Student: What is the target, and where does the binder sit?

Tutor: It is a co-chaperone DjlA N-terminal domain-containing protein from Didymodactylos carnosus. The site combines helices and loops, with many charged side chains. A model computes every structure and outcome here, and nothing is measured.

Student: The target sequence is: MSNQSENDLCSRISKWIYHELWNCNYSPSRDNCIAYGKALVNIASADGYLGDDELNWVVGYMAAIGAPADTIETIKKYKANSEQFDDIFKNVKATTSAKTGLIYDGFKAASADNVLHDREKDAIYKLGDKFGLERHIVEQIEQIFQEEQKLKEKRIKLLFPDGYPDFTK

The starting nanobody is: QVQLVESGGGLVQSGDSLRLSCTASGRSISDLIVGWYRQAPGKRRELVADIFDDGRTTYADSVKGRFTISRDNTKDTVYLQMNSLKPEDTAVYYCNALDSLQLFSYWGKGTQVTVSS

Modelled complex:
Amino acid sequence: MSNQSENDLCSRISKWIYHELWNCNYSPSRDNCIAYGKALVNIASADGYLGDDELNWVVGYMAAIGAPADTIETIKKYKANSEQFDDIFKNVKATTSAKTGLIYDGFKAASADNVLHDREKDAIYKLGDKFGLERHIVEQIEQIFQEEQKLKEKRIKLLFPDGYPDFTK
Amino acid sequence: QVQLVESGGGLVQSGDSLRLSCTASGRSISDLIVGWYRQAPGKRRELVADIFDDGRTTYADSVKGRFTISRDNTKDTVYLQMNSLKPEDTAVYYCNALDSLQLFSYWGKGTQVTVSS
Repeated sequence: MSNQSENDLCSRISKWIYHELWNCNYSPSRDNCIAYGKALVNIASADGYLGDDELNWVVGYMAAIGAPADTIETIKKYKANSEQFDDIFKNVKATTSAKTGLIYDGFKAASADNVLHDREKDAIYKLGDKFGLERHIVEQIEQIFQEEQKLKEKRIKLLFPDGYPDFTK
Repeated sequence: QVQLVESGGGLVQSGDSLRLSCTASGRSISDLIVGWYRQAPGKRRELVADIFDDGRTTYADSVKGRFTISRDNTKDTVYLQMNSLKPEDTAVYYCNALDSLQLFSYWGKGTQVTVSS
């Protein structure tokens, strides 16, 4: 697959998933994807070591929103907490909506092992302060994330009361 | 250039105590979360204890009641008092300091703790 064909496919994936998630028509640049992925890794691994569950979540999410393969490899090779936040974003244009999106996705990435550790929670709230968000806004984002997790469990229980079918049997 | 240097490791008998120190140079630790991690051969690195910039502490269940973390910001040093040591506590102990505002952390090179039965 040529680089142009891969870029076209990644753009189609991005536009579809952003419409599904956010009701918007958006396809992030390669540099925006790299910066965003590194930020998620840093949030999810406040100790500089990213657990397998958190890494898999970040890599999976970035691939699902249409990040190209070489961007995914860059994120996989990134050593957690080795670049400062300001340096990661110094050459990347970011909007205010991207900042609240990063807070929201940060809660999801940090909770990938079903536990939001105290270091990760502290980091997300301090990041909100850095973004100039009032604390009650970050609290509402956390609450919405928690409500979505409960709704996800309810949906899965309704659709698959006996567990997801094993089609290999 | 910021550096974390651990000290106080060694070989001890089951039931003994050790006190680890982590001293920072090049930066004050007063705004940092500082923690101790350990890695035994063939195992993942795990959190042992954290002390937050506001003084809150957290401990892994496996060390709760036996280990105590403390900080002295005037010396830029964090201590881990390890009591009632068990062979299961044998590991390399690493100091980590996190700047939560920059999502940036510093690692020490580690100090070996070996607990014989």

Numbering is sequential along each chain, not by an antibody scheme. The first design makes binder substitutions D50S and Q102S. D50, in CDR2, forms a salt bridge with target R119. Q102, in CDR3, lies against target Q84 and hydrogen-bonds to F85 and D86. What is the verdict?

Tutor: Unfavourable: predicted binding falls sharply, and the model cannot place the binder reliably. Serine lacks aspartate's charge and glutamine's reach, so either loss could be responsible.

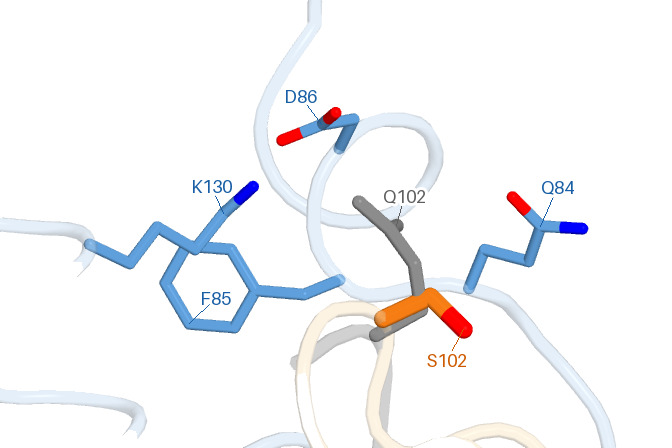
Q102S is overlaid on the earlier pose near Q84, F85, D86 and K130, with the old side chain gray, the new one orange and target residues blue. Throughout, dashed lines are the polar contacts of just the one model drawn; some don't hold up in repeat predictions, and the text doesn't count them.

Student: Binder L101, in CDR3, rests against target K126. Does the L101E variant bind less well than the start?

Tutor: No, it is predicted to bind better and becomes the current lead. E101 only grazes target F85 and K130. An acid may suit the nearby lysines, but no salt bridge appears, so the contacts leave the gain unexplained.

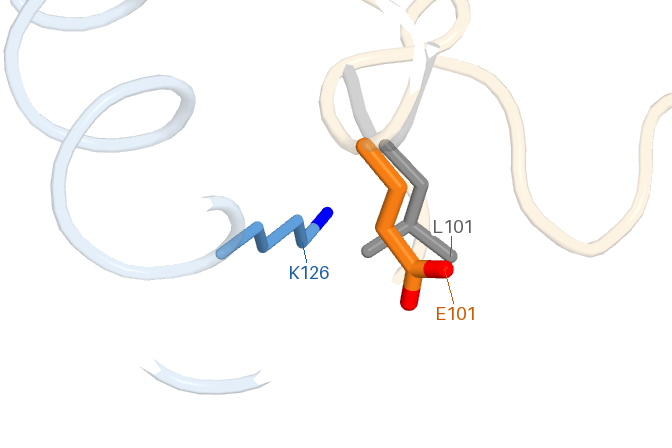
L101E is shown beside target K126.

Student: Take N96S, E101L and Q102Y, all in CDR3. Binder N96 hydrogen-bonds to target R119, E101 makes those light contacts, and Q102 bonds to F85 and D86. Is binding increased, decreased or unchanged?

Tutor: Greatly decreased in the prediction, with no trustworthy complex. The design undoes the earlier gain and alters two hydrogen-bonding residues, so no single substitution can take the blame.

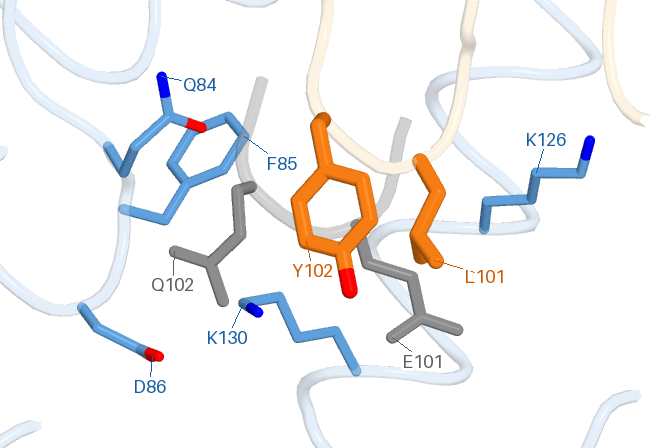
Q102Y and E101L are shown with target Q84, F85, D86, K126 and K130.

Student: Does Q102L alone, replacing that same glutamine beside target Q84, F85 and D86, compromise recognition?

Tutor: Yes, predicted recognition is severely compromised, and the placement is again uncertain. Leucine is similar in size but cannot hydrogen-bond through its side chain. Glutamine's amide probably anchors the loop, which also fits the serine and tyrosine designs.

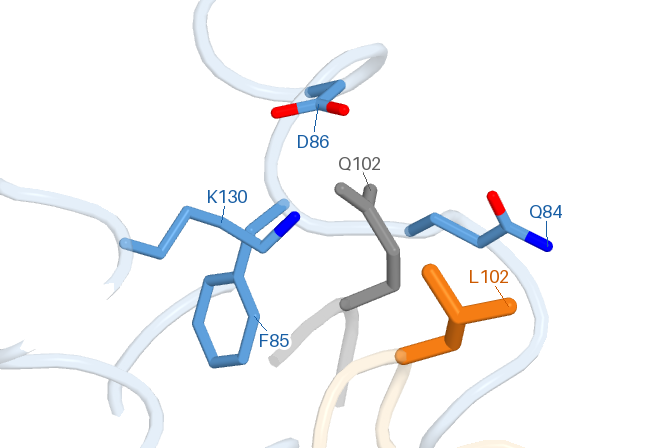
Q102L is shown near target Q84, F85, D86 and K130.

Student: Binder I33, in CDR1, touches target R119 and D122, while S105, in CDR3, pairs backbones with N81. Do I33V and S105A tighten or loosen the modelled complex?

Tutor: They tighten it, and this design becomes the current lead. V33 stays against R119 and hydrogen-bonds to it through the backbone. A105 keeps the pairing and now nestles against N81. Binder T58 reaches target D118, while L98 leaves R119. Smaller side chains may let the surfaces settle together, but their separate contributions are unknown.

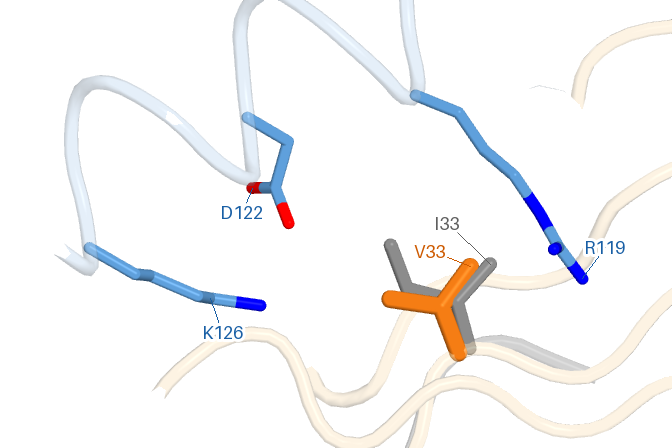
I33V is shown with target R119, D122 and K126.

Student: Binder T58, in CDR2, now touches target D118, and E101 brushes F85, K126, L127 and K130. Are T58V and E101F likely to make the binder stickier?

Tutor: No, predicted binding is about the same, so the current lead stays. V58 keeps the D118 contact, and F101 lies against K126. A ring along lysine's hydrocarbon stem may serve about as well as a nearby acid.

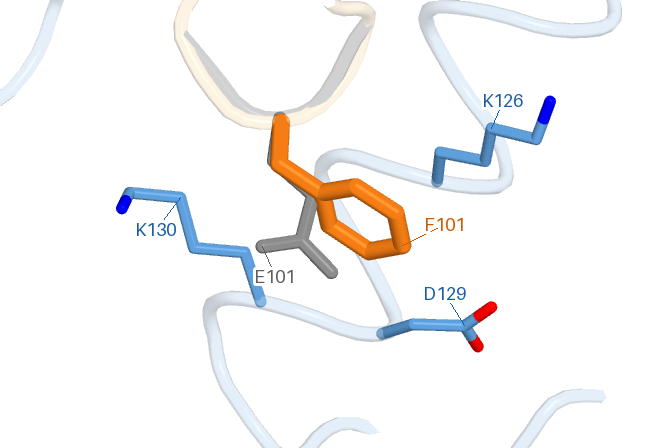
E101F is shown near target K126, D129 and K130.

Student: In CDR3, binder L98 touches target A46, and F104 lies across S82, E83 and Q84. What verdict would you give L98W with F104G?

Tutor: Unfavourable, with a large predicted drop. W98 reaches A46, N81 and A123, but G104 scarcely meets N81 and Q84. Binder Y37 loses its hydrogen bond to R119, and L103's backbone bond shifts from N81 to N42. Removing the ring probably costs packing and loosens the loop, though tryptophan's bulk may contribute.

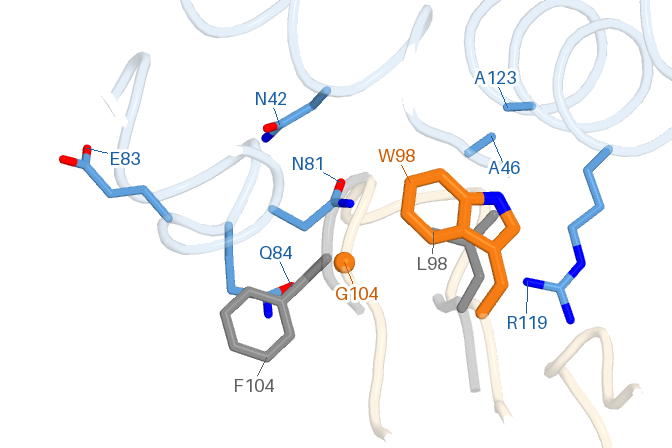
L98W and F104G are shown with target N42, A46, N81, E83, Q84, R119 and A123.

Student: D50V replaces the salt-bridge partner of target R119, and F104E replaces the ring over S82 to Q84. Does this variant bind less well than the current lead?

Tutor: Yes, far less well in the model, which finds no convincing arrangement. Valine cannot pair with arginine's charge, and glutamate could be repelled by target E83. Either might explain it.

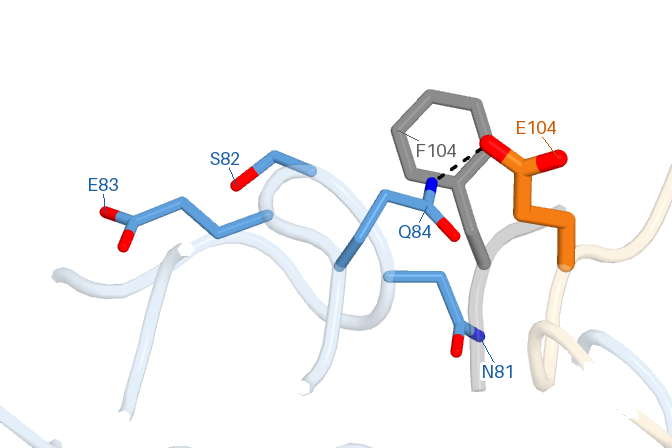
F104E is shown beside target N81, S82, E83 and Q84.

Student: Binder T58 touches target D118. L103, in CDR3, sits against N42, I43 and L127, with a backbone bond to N81. How would you classify T58V with L103F?

Tutor: Predicted binding is decreased. V58 still meets D118. F103 adds A123 but loses the N81 bond, and binder A105 loses its backbone pairing there too. The larger ring may push the loop out of register. T58V appeared in a neutral design, so L103F is the likelier cause.

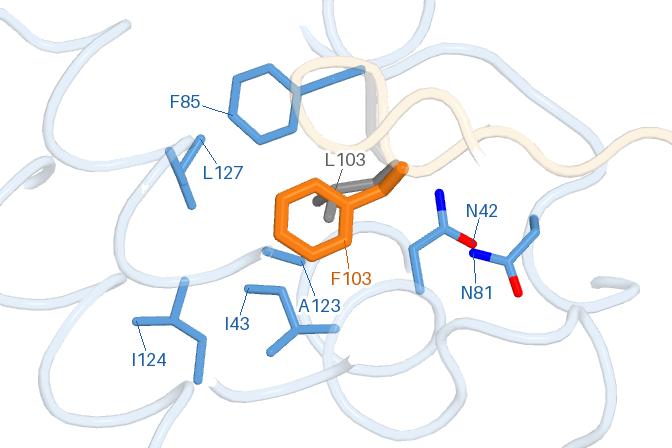
L103F is shown among target N42, I43, N81, F85, A123, I124 and L127.

Student: Consider T58V, L98F and E101F. The old residues touch target D118, touch A46 and skim the surface around K126, respectively. Is recognition compromised?

Tutor: No, predicted recognition improves, and all three substitutions enter the current lead. V58 meets D118, F101 meets K126, and F98 spans A46 and N81. The other two were neutral together, so L98F makes the difference in this background, probably by filling space that leucine leaves open.

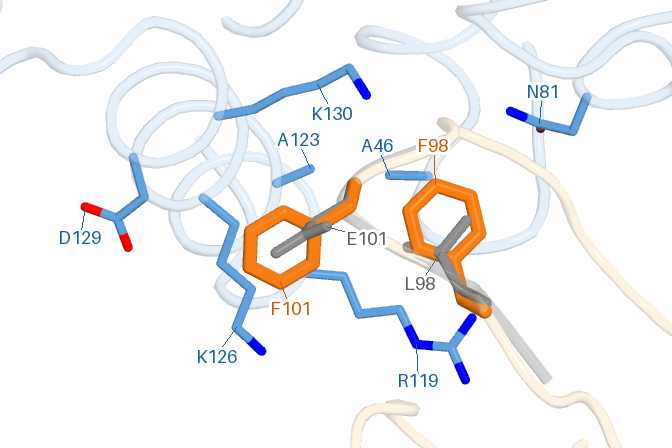
L98F and E101F are shown with target A46, N81, R119, A123, K126, D129 and K130.

Student: Binder V33 rests on target R119, and A105 sits against N81, backbone to backbone. Do V33Y and A105F tighten or loosen the modelled complex?

Tutor: They loosen it greatly. Y33 gains a hydrogen bond to D122 and F105 reaches G48, yet binder Y37, D50 and F52 all lose their packing against R119. The added bulk seems to disturb the fit around that arginine, though neither ring is tested alone.

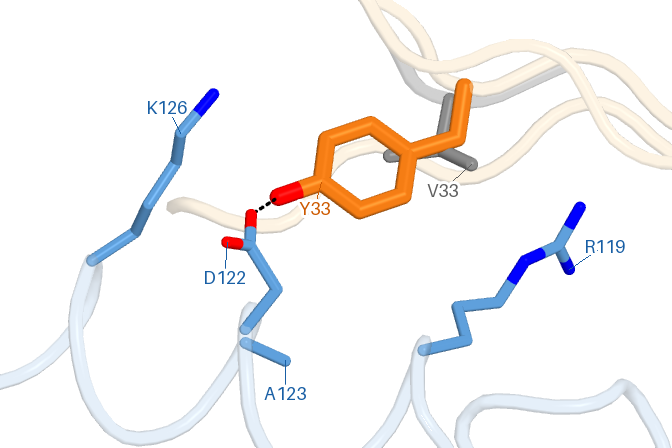
V33Y is shown near target R119, D122, A123 and K126.

Student: Binder S100, in CDR3, hydrogen-bonds to target D122 and touches A123 and K126, while F101 leans on K126. Are S100F and F101E likely to make it stickier?

Tutor: No, it is predicted to be less sticky. F100 spreads over R119, D122, A123 and K126 without the hydrogen bond, and E101 has only glancing contact with F85 and K130. Glutamate served well at 101 before, so losing serine's hydroxyl is the likelier problem.

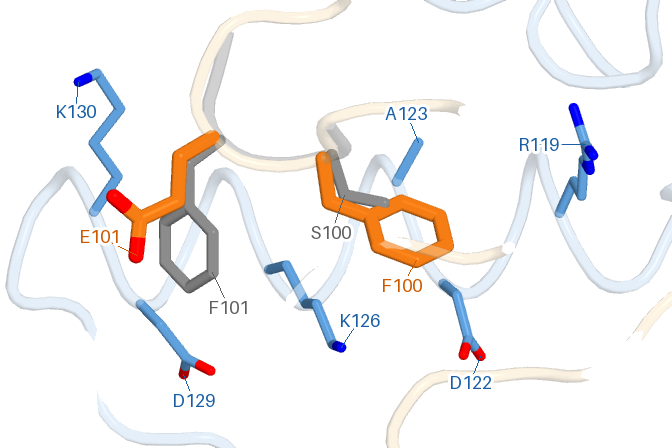
S100F and F101E are shown with target R119, D122, A123, K126, D129 and K130.

Student: Binder D53, in CDR2, forms a salt bridge with target K126 while lying near the like-charged D122. What is the verdict on D53E?

Tutor: Unfavourable: predicted binding goes down. E53 keeps both charge interactions, while binder S100 loses contact with A123. The longer side chain may nudge its neighbours, but the contacts offer little explanation.

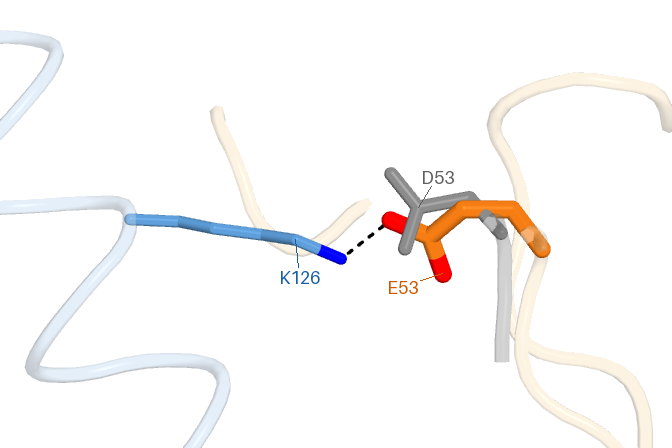
D53E is shown beside target K126.

Student: Binder F104 now covers target N81 through Q84. Does the F104Y variant bind less well?

Tutor: No, it is predicted to bind about as well, and the current lead stays. Y104 covers the same residues without a new hydrogen bond, suggesting that the ring does the work.

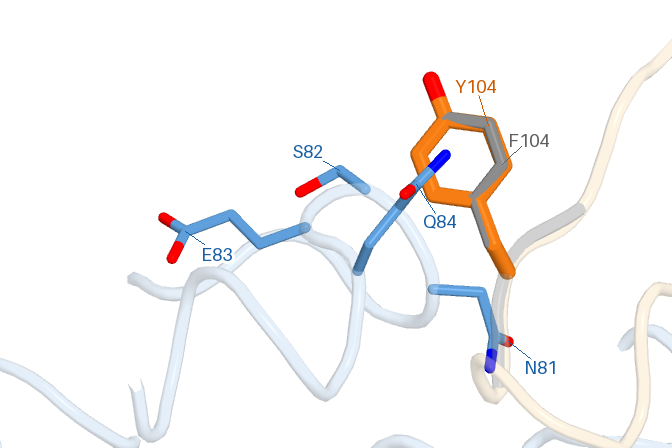
F104Y is shown with target N81, S82, E83 and Q84.

Student: Binder V33 touches target R119, and F98 touches A46 and N81. Do V33G and F98W increase binding, decrease it or leave it unchanged?

Tutor: Predicted binding decreases steeply, and no dependable complex emerges. Glycine removes a side chain beside R119, and tryptophan may be oversized. Both designs with W98 fare badly, but each also introduces a glycine, so the cause stays open.

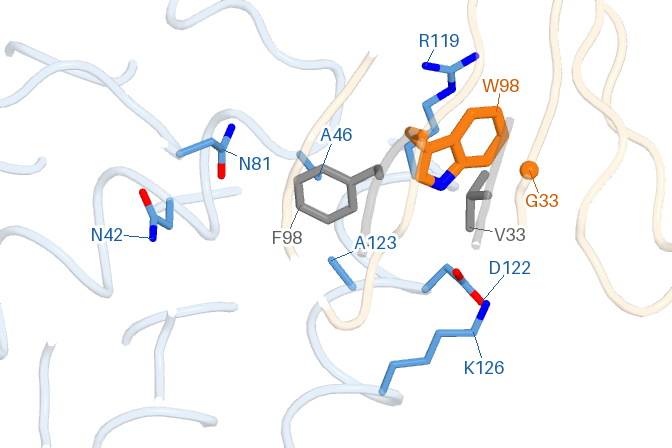
F98W and V33G are shown with target N42, A46, N81, R119, D122, A123 and K126.

Student: Which design is best overall?

Tutor: The current lead, with I33V, T58V, L98F, L101F and S105A relative to the start. Its predicted binding is far better, and its modelled interface is confident.

Its sequence is: QVQLVESGGGLVQSGDSLRLSCTASGRSISDLVVGWYRQAPGKRRELVADIFDDGRTVYADSVKGRFTISRDNTKDTVYLQMNSLKPEDTAVYYCNAFDSFQLFAYWGKGTQVTVSS

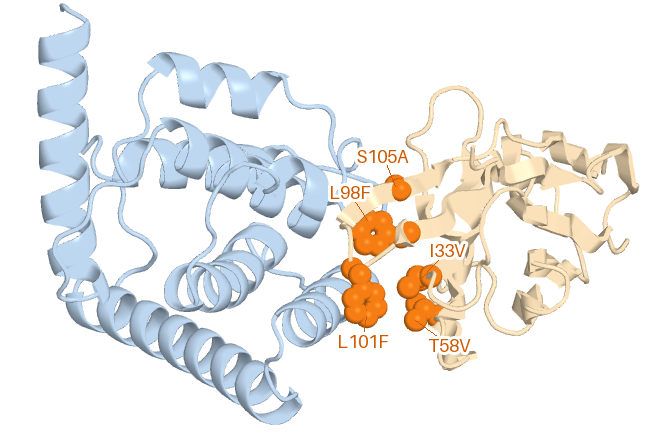
The final complex shows the target in pale blue, the binder in pale orange and side chains differing from the start as orange spheres.

Student: So what does this target want from a binder?

Tutor: The predictions favor surrounding target R119 with an acid at binder 50, hydrogen bonding from N96, and packing from V33, Y37 and F52. They also favor glutamine at 102 bonding to target F85 and D86, the clearest requirement from a single substitution.

Along the target's N81 loop, they favor phenylalanine at binder 98, leucine at 103, phenylalanine or tyrosine at 104, and a small residue at 105 that preserves backbone pairing. Near target D122 and K126, they favor serine at binder 100 and aspartate over glutamate at 53, while 101 accepts glutamate or phenylalanine.

Avoid removing those polar anchors or the ring at 104, and be wary of glycine at 33, tryptophan at 98, or large rings at 33, 100, 103 and 105. Those warnings come mostly from combined substitutions, so they are less certain for any one position.